Engineer: The target is an NlpC/P60 domain-containing protein from Desulfobulbaceae, possibly just one domain of it: MIRTLLPLLLALLLSACGQKQVSYYPASTALADSGQVKQALQRHYQQWRGVPYRIGGSSQSGVDCSAFTQLTYSQLFGVNPGRSTDDQLARGRTVSRGALRPGDLVFFRTGKGKHVGIYFDDGWFVHASASKGVTASTLNRSYWDRNFIAARRY

The starting binder is a nanobody, numbered sequentially along its chain: QVQLQESGGGLVQAGGSLRLSCAASGSTFGIILMGWYRQAPGKLRELVAAISSLGVISYADSVKGRFTISRDNAKNTVYLQMNSLKAEDTAVYYCNARQFRSGRTYDYWGQGTQVTVSS

How does it sit?

Analyst: All structures and binding outcomes here are computed predictions, not measurements. The binder's CDR2 lies against the target's helical Gln36, Gln75, Leu76 and Phe77. CDR1 meets target Ser74 and Gly78, while CDR3 reaches Gln70, Leu71 and the loop residue Asn80. Framework Tyr37 rests on target Tyr25.

Engineer: Binder Val56, in CDR2, nestles against target Gln36, Leu76 and Phe77. What does Val56Met do?

Analyst: Predicted affinity falls sharply, and no reliable binding arrangement emerges. Methionine is also hydrophobic, but may be too long and flexible for this spot.

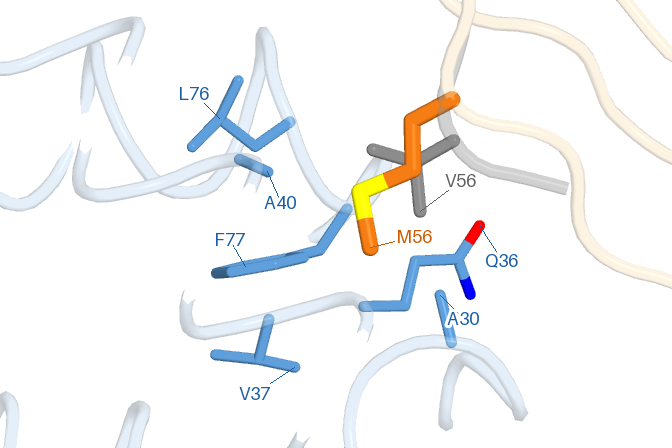
Val56Met near target Gln36, Leu76 and Phe77, with the old side chain gray, the new one orange and target residues blue. Only one of the repeated predictions is pictured each time, with dashes for its possible hydrogen bonds; the text goes by what most predictions agree on, which may be fewer bonds.

Engineer: Also in CDR2, Ser52 hydrogen-bonds to the backbone of target Gln75 and Leu76, and Leu54 leans on both. What about Ser52Leu/Leu54Asn?

Analyst: That variant is predicted to bind far worse, with its placement uncertain. It removes a hydrogen-bonding hydroxyl and makes a hydrophobic contact polar. Either could be responsible.

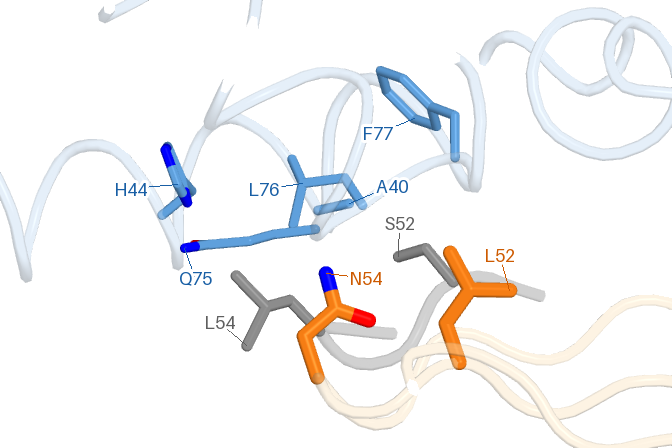
Ser52Leu/Leu54Asn beside target Gln75, Leu76 and Phe77.

Engineer: In CDR3, Arg104 grazes target Asn80 and Tyr108 has no lasting contact. How does Arg104Lys/Tyr108Glu fare?

Analyst: The modelled interface improves, and this becomes the current lead. Lys104 still only grazes Asn80, and Glu108 makes no persistent contact. The gains are in CDR2: Ser52 presses against target Leu76, Ser58 against Ala30, and Ser53 hydrogen-bonds to the Gln75 backbone. The effect seems indirect, and neither mutation can be credited alone.

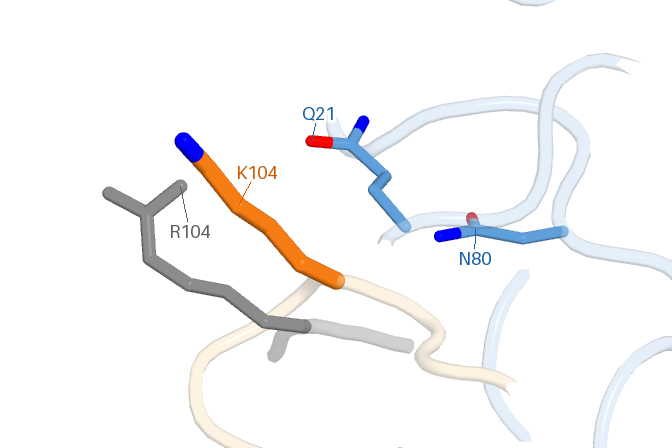
Arg104Lys near target Gln21 and Asn80, with the old binder overlaid on the new pose.

Engineer: In that lead, CDR1's Leu33 contacts target Tyr25 and Gly78, and CDR3's Arg98 hydrogen-bonds to the Gly78 backbone. What happens with Leu33Pro/Arg98Trp?

Analyst: The pair is expected to reduce affinity greatly, leaving no dependable pose. Proline may distort CDR1, and tryptophan may be unable to replace arginine's bond.

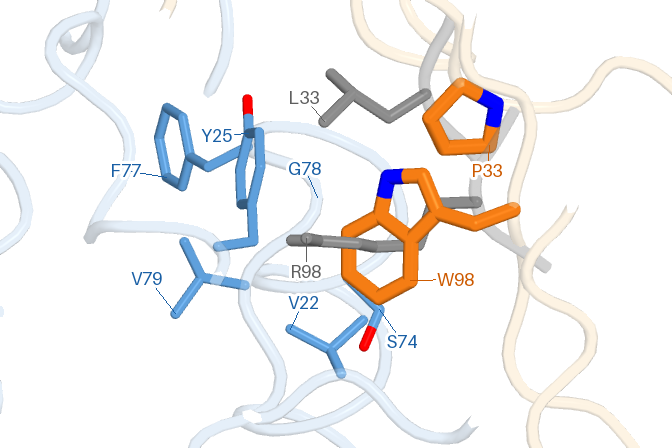
Leu33Pro/Arg98Trp overlaid on the earlier pose, near target Tyr25 and Gly78.

Engineer: And Arg98Trp alone, at that same Gly78 contact?

Analyst: It too is a much poorer predicted binder without a clear placement, so this mutation is damaging even without the proline. Arginine's long, flexible donor probably reaches the backbone carbonyl in a way a rigid ring cannot.

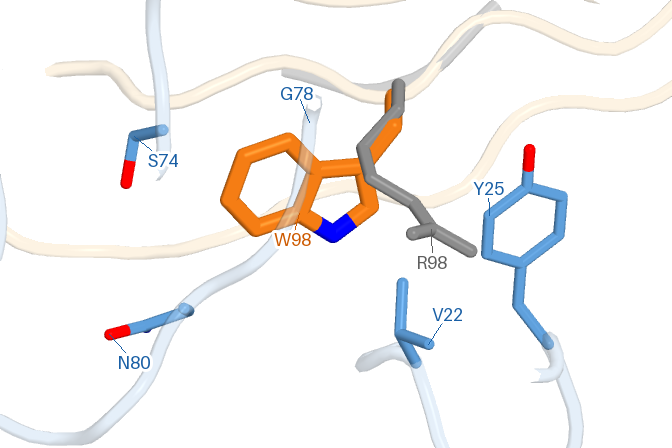
Arg98Trp overlaid on the earlier pose, near target Tyr25, Gly78 and Asn80.

Engineer: Back to binder Val56, against target Gln36, Leu76 and Phe77. What does Val56Phe give?

Analyst: The modelled interface deteriorates badly, with no well-defined complex. An aromatic neighbor might seem to suit Phe77, but the methionine and phenylalanine results together suggest there is little spare room.

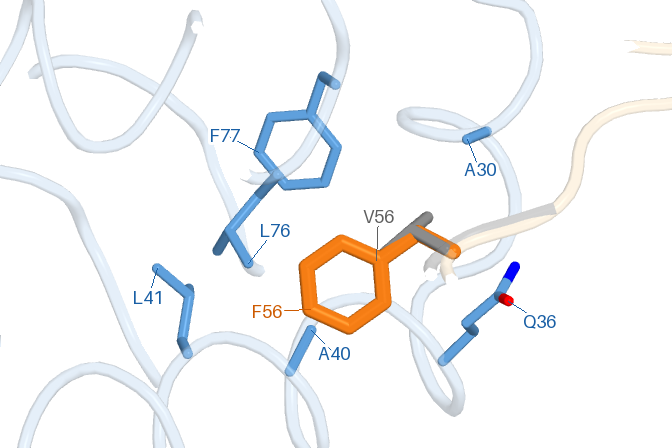
Val56Phe overlaid on the earlier pose, among target Gln36, Leu76 and Phe77.

Engineer: In CDR3, Asp107 brushes target Gln19, while Glu108 has no regular partner. What about Asp107Trp/Glu108Tyr?

Analyst: Predicted affinity drops steeply and the pose becomes uncertain. Such sparse contacts don't explain it, though replacing two acidic residues with aromatics could alter the loop's shape or electrostatics.

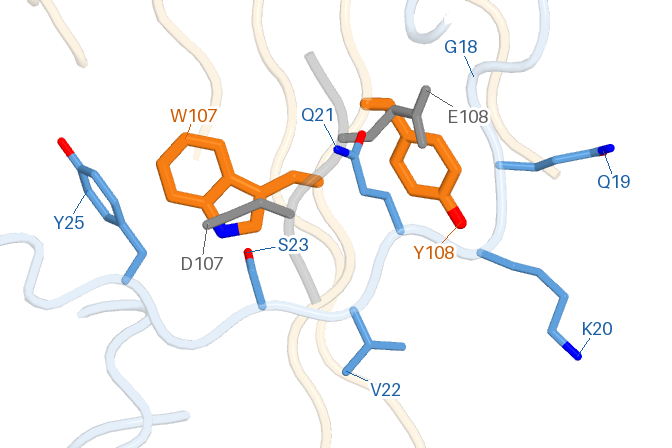
Asp107Trp/Glu108Tyr near target Gln19, Gln21 and Tyr25.

Engineer: Val56Leu/Ser58Thr changes the valine against target Gln36, Leu76 and Phe77, plus the CDR2 serine against Thr29 and Ala30. How does it do?

Analyst: It is predicted to bind much worse and finds no convincing position. Each mutation adds just one carbon, which hints at a close fit, although their effects can't be separated.

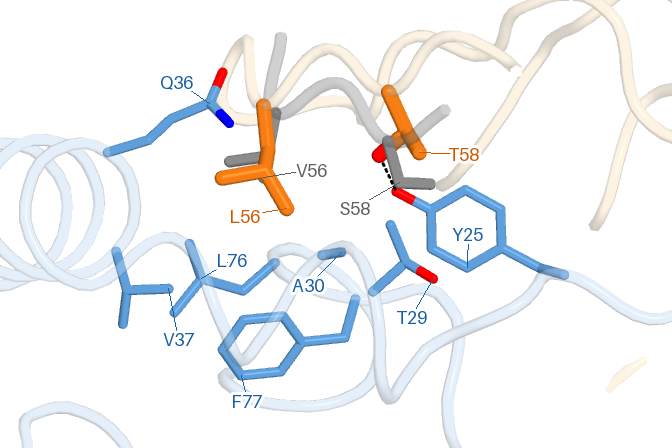
Val56Leu/Ser58Thr near target Thr29, Ala30, Leu76 and Phe77.

Engineer: Phe100 in CDR3 lies across target Gln70, Leu71 and Ser74. What about Phe100Tyr?

Analyst: That is expected to reduce affinity severely, and the binder's placement is unresolved. The only addition is a hydroxyl, which may crowd the helix or be buried without a hydrogen-bond partner.

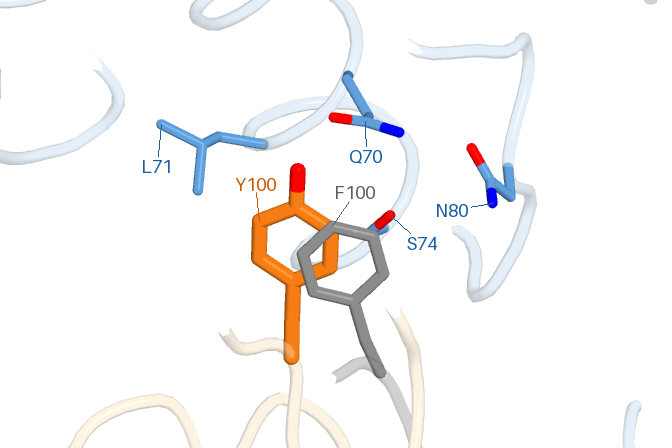
Phe100Tyr beside target Gln70, Leu71 and Ser74.

Engineer: Binder Lys104 skims target Asn80, and Glu108 has no stable contact. What comes of Lys104Thr/Glu108Tyr?

Analyst: A far poorer predicted binder, with no trustworthy pose. Contacts again offer little explanation. Both variants restoring Tyr108 fare badly, so the glutamate may matter, but each carries another mutation.

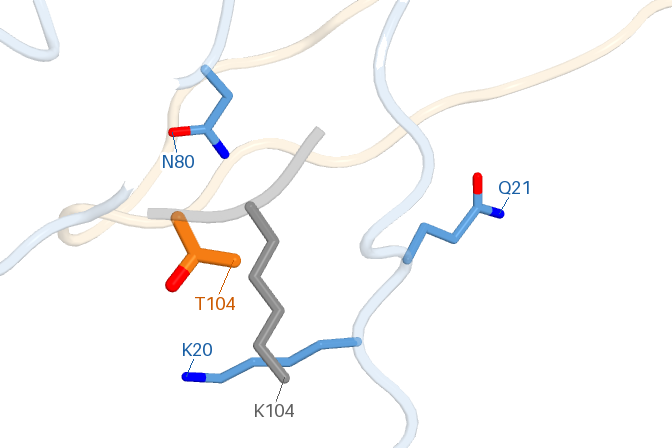
Lys104Thr near target Lys20, Gln21 and Asn80.

Engineer: In CDR2, Gly55 lightly touches target Gln36, next to Val56 on Gln36, Leu76 and Phe77. What does Gly55Arg/Val56Ala do?

Analyst: Predicted affinity falls a long way, and no clear arrangement remains. Alanine may underfill the valine's site, or arginine may disturb a turn that relies on glycine's flexibility.

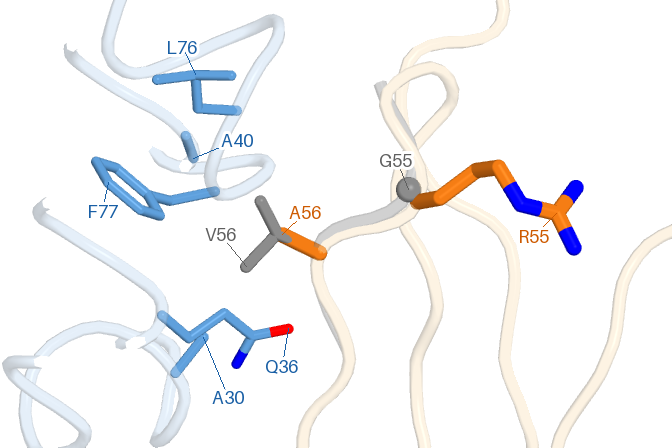
Gly55Arg/Val56Ala overlaid on the earlier pose, near target Gln36, Leu76 and Phe77.

Engineer: Ile32 in CDR1 rests against target Ser74, Gln75 and Gly78. How about Ile32Val?

Analyst: It is expected to enhance affinity, and becomes the current lead, keeping Lys104 and Glu108. The pose shifts: Val32 holds Ser74 and Gln75 but gives up Gly78, which binder Arg98 now presses against. Trimming a methyl while retaining the branch near the backbone may let the loops settle more comfortably.

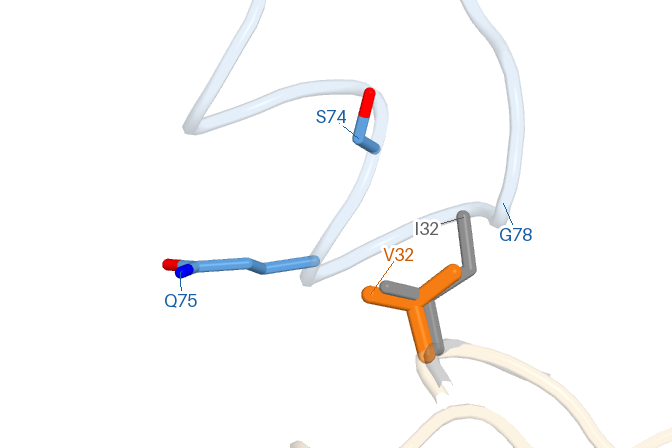
Ile32Val beside target Ser74, Gln75 and Gly78.

Engineer: Ala50 in CDR2 makes only glancing contact with target Tyr25. What does Ala50Ile do to the new lead?

Analyst: The variant is predicted to bind worse. Ile50 reaches target Pro26, and binder Tyr37 picks up Tyr24, so the contacts don't explain the decline. The extra bulk may push this target loop into a less favorable position.

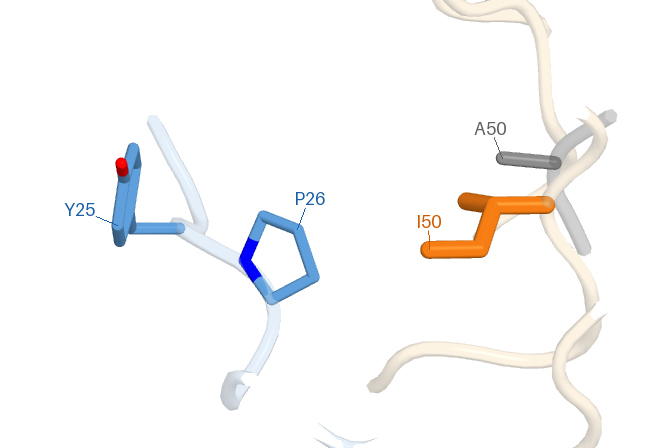
Ala50Ile near target Tyr25 and Pro26.

Engineer: Ala50Asn/Ser52Val changes that alanine near target Tyr25, along with the serine that touches Leu76 and bonds to the Gln75 and Leu76 backbone. What follows?

Analyst: The modelled interface deteriorates greatly, and the pose shifts. Asn50 bonds to the target's Ala27 backbone and Val52 meets Phe77. Binder Tyr37 gains Pro26, Val56 gains Ala30, and Ser58 bonds to Thr29. However, the serine's backbone bonds vanish, while binder Val32 loses Gln75, Leu33 loses Gly78 and Val56 loses Leu76. The new contacts apparently cannot replace that grip on the helix end, though either mutation could drive the shift.

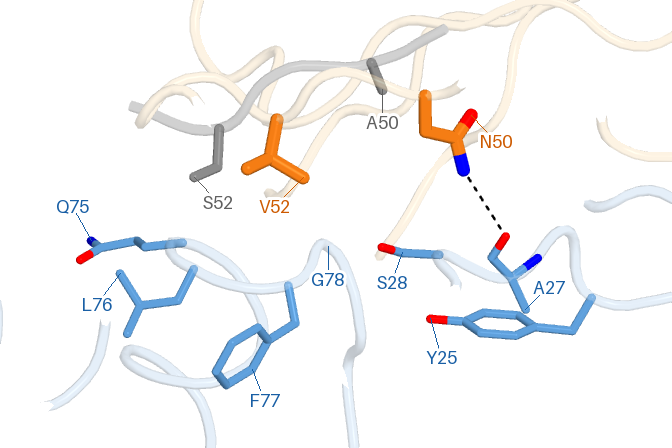
Ala50Asn/Ser52Val among target Tyr25, Ala27, Gln75, Leu76 and Phe77.

Engineer: Binder Val32 sits against target Ser74 and Gln75. What about Val32Leu?

Analyst: Predicted affinity falls heavily, with no reliable pose. Leucine's isomer isoleucine was tolerated, so shape probably matters as well as size. Valine and isoleucine branch next to the backbone, whereas leucine carries its bulk farther out.

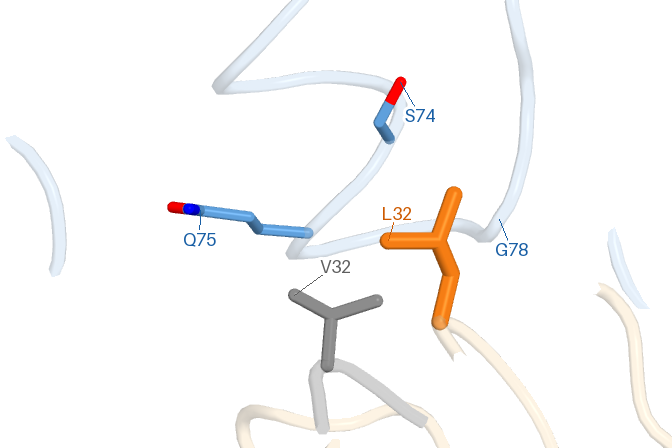
Val32Leu beside target Ser74, Gln75 and Gly78.

Engineer: Binder Leu33 contacts target Tyr25 and Gly78, and Ile57 in CDR2 bonds through its backbone to Gln36. How does Leu33Phe/Ile57Gln fare?

Analyst: It is a much poorer predicted binder. Gln57 keeps the backbone bond, and Phe33 now contacts target Ser28, Leu76, Phe77 and Gly78. Yet binder Ser52 loses both its bond and its packing with Leu76, and Val56 loses Phe77. The ring may be intruding on CDR2's site, although the glutamine could also contribute.

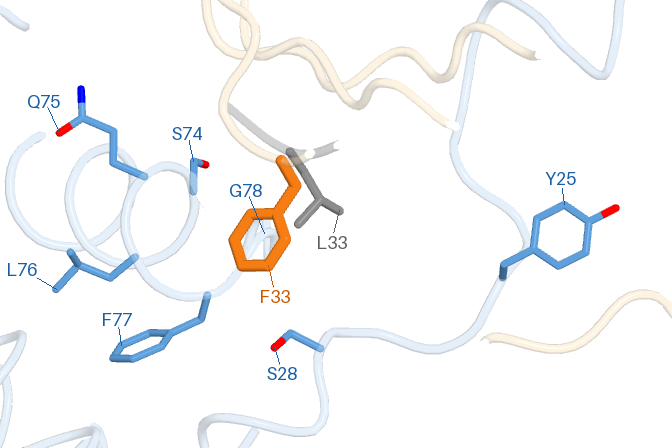
Leu33Phe among target Tyr25, Ser28, Leu76, Phe77 and Gly78.

Engineer: Which design comes out best overall?

Analyst: The one carrying Ile32Val/Arg104Lys/Tyr108Glu, which is predicted to bind far better than the start and has a confidently modelled interface: QVQLQESGGGLVQAGGSLRLSCAASGSTFGIVLMGWYRQAPGKLRELVAAISSLGVISYADSVKGRFTISRDNAKNTVYLQMNSLKAEDTAVYYCNARQFRSGKTYDEWGQGTQVTVSS

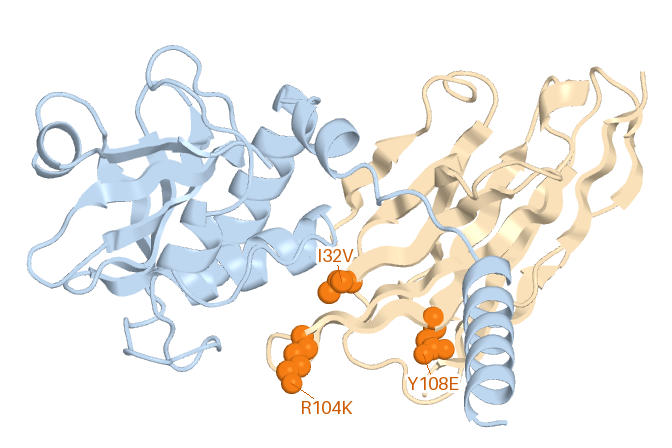
The whole final complex, with the target pale blue, the binder pale orange and side chains that differ from the start as orange spheres.

Engineer: So what does this target want from a binder?

Analyst: The predictions favor a close fit around target Ser74 through Gly78, where a helix ends. On the binder, that means a small, branched valine at 32, a compact valine at 56, leucines at 33 and 54, and an unmodified phenyl ring at 100 against target Gln70, Leu71 and Ser74.

They also favor keeping the hydrogen bonds: binder Ser52 to the target's Gln75 and Leu76 backbone, Arg98 to the Gly78 backbone, the Ile57 backbone to Gln36, and Gly103's backbone and Thr105 to Asn80. Small residues suit positions 50 and 58, and Lys104 with Glu108 is favored as a pair despite little direct contact.

The changes to avoid are extra bulk at 32, 50 or 56, tryptophan at 98, a hydroxyl on the ring at 100, and probably any loss of Ser52's hydroxyl. New contacts are not expected to help if they cost the hold on target Leu76 and its neighbors.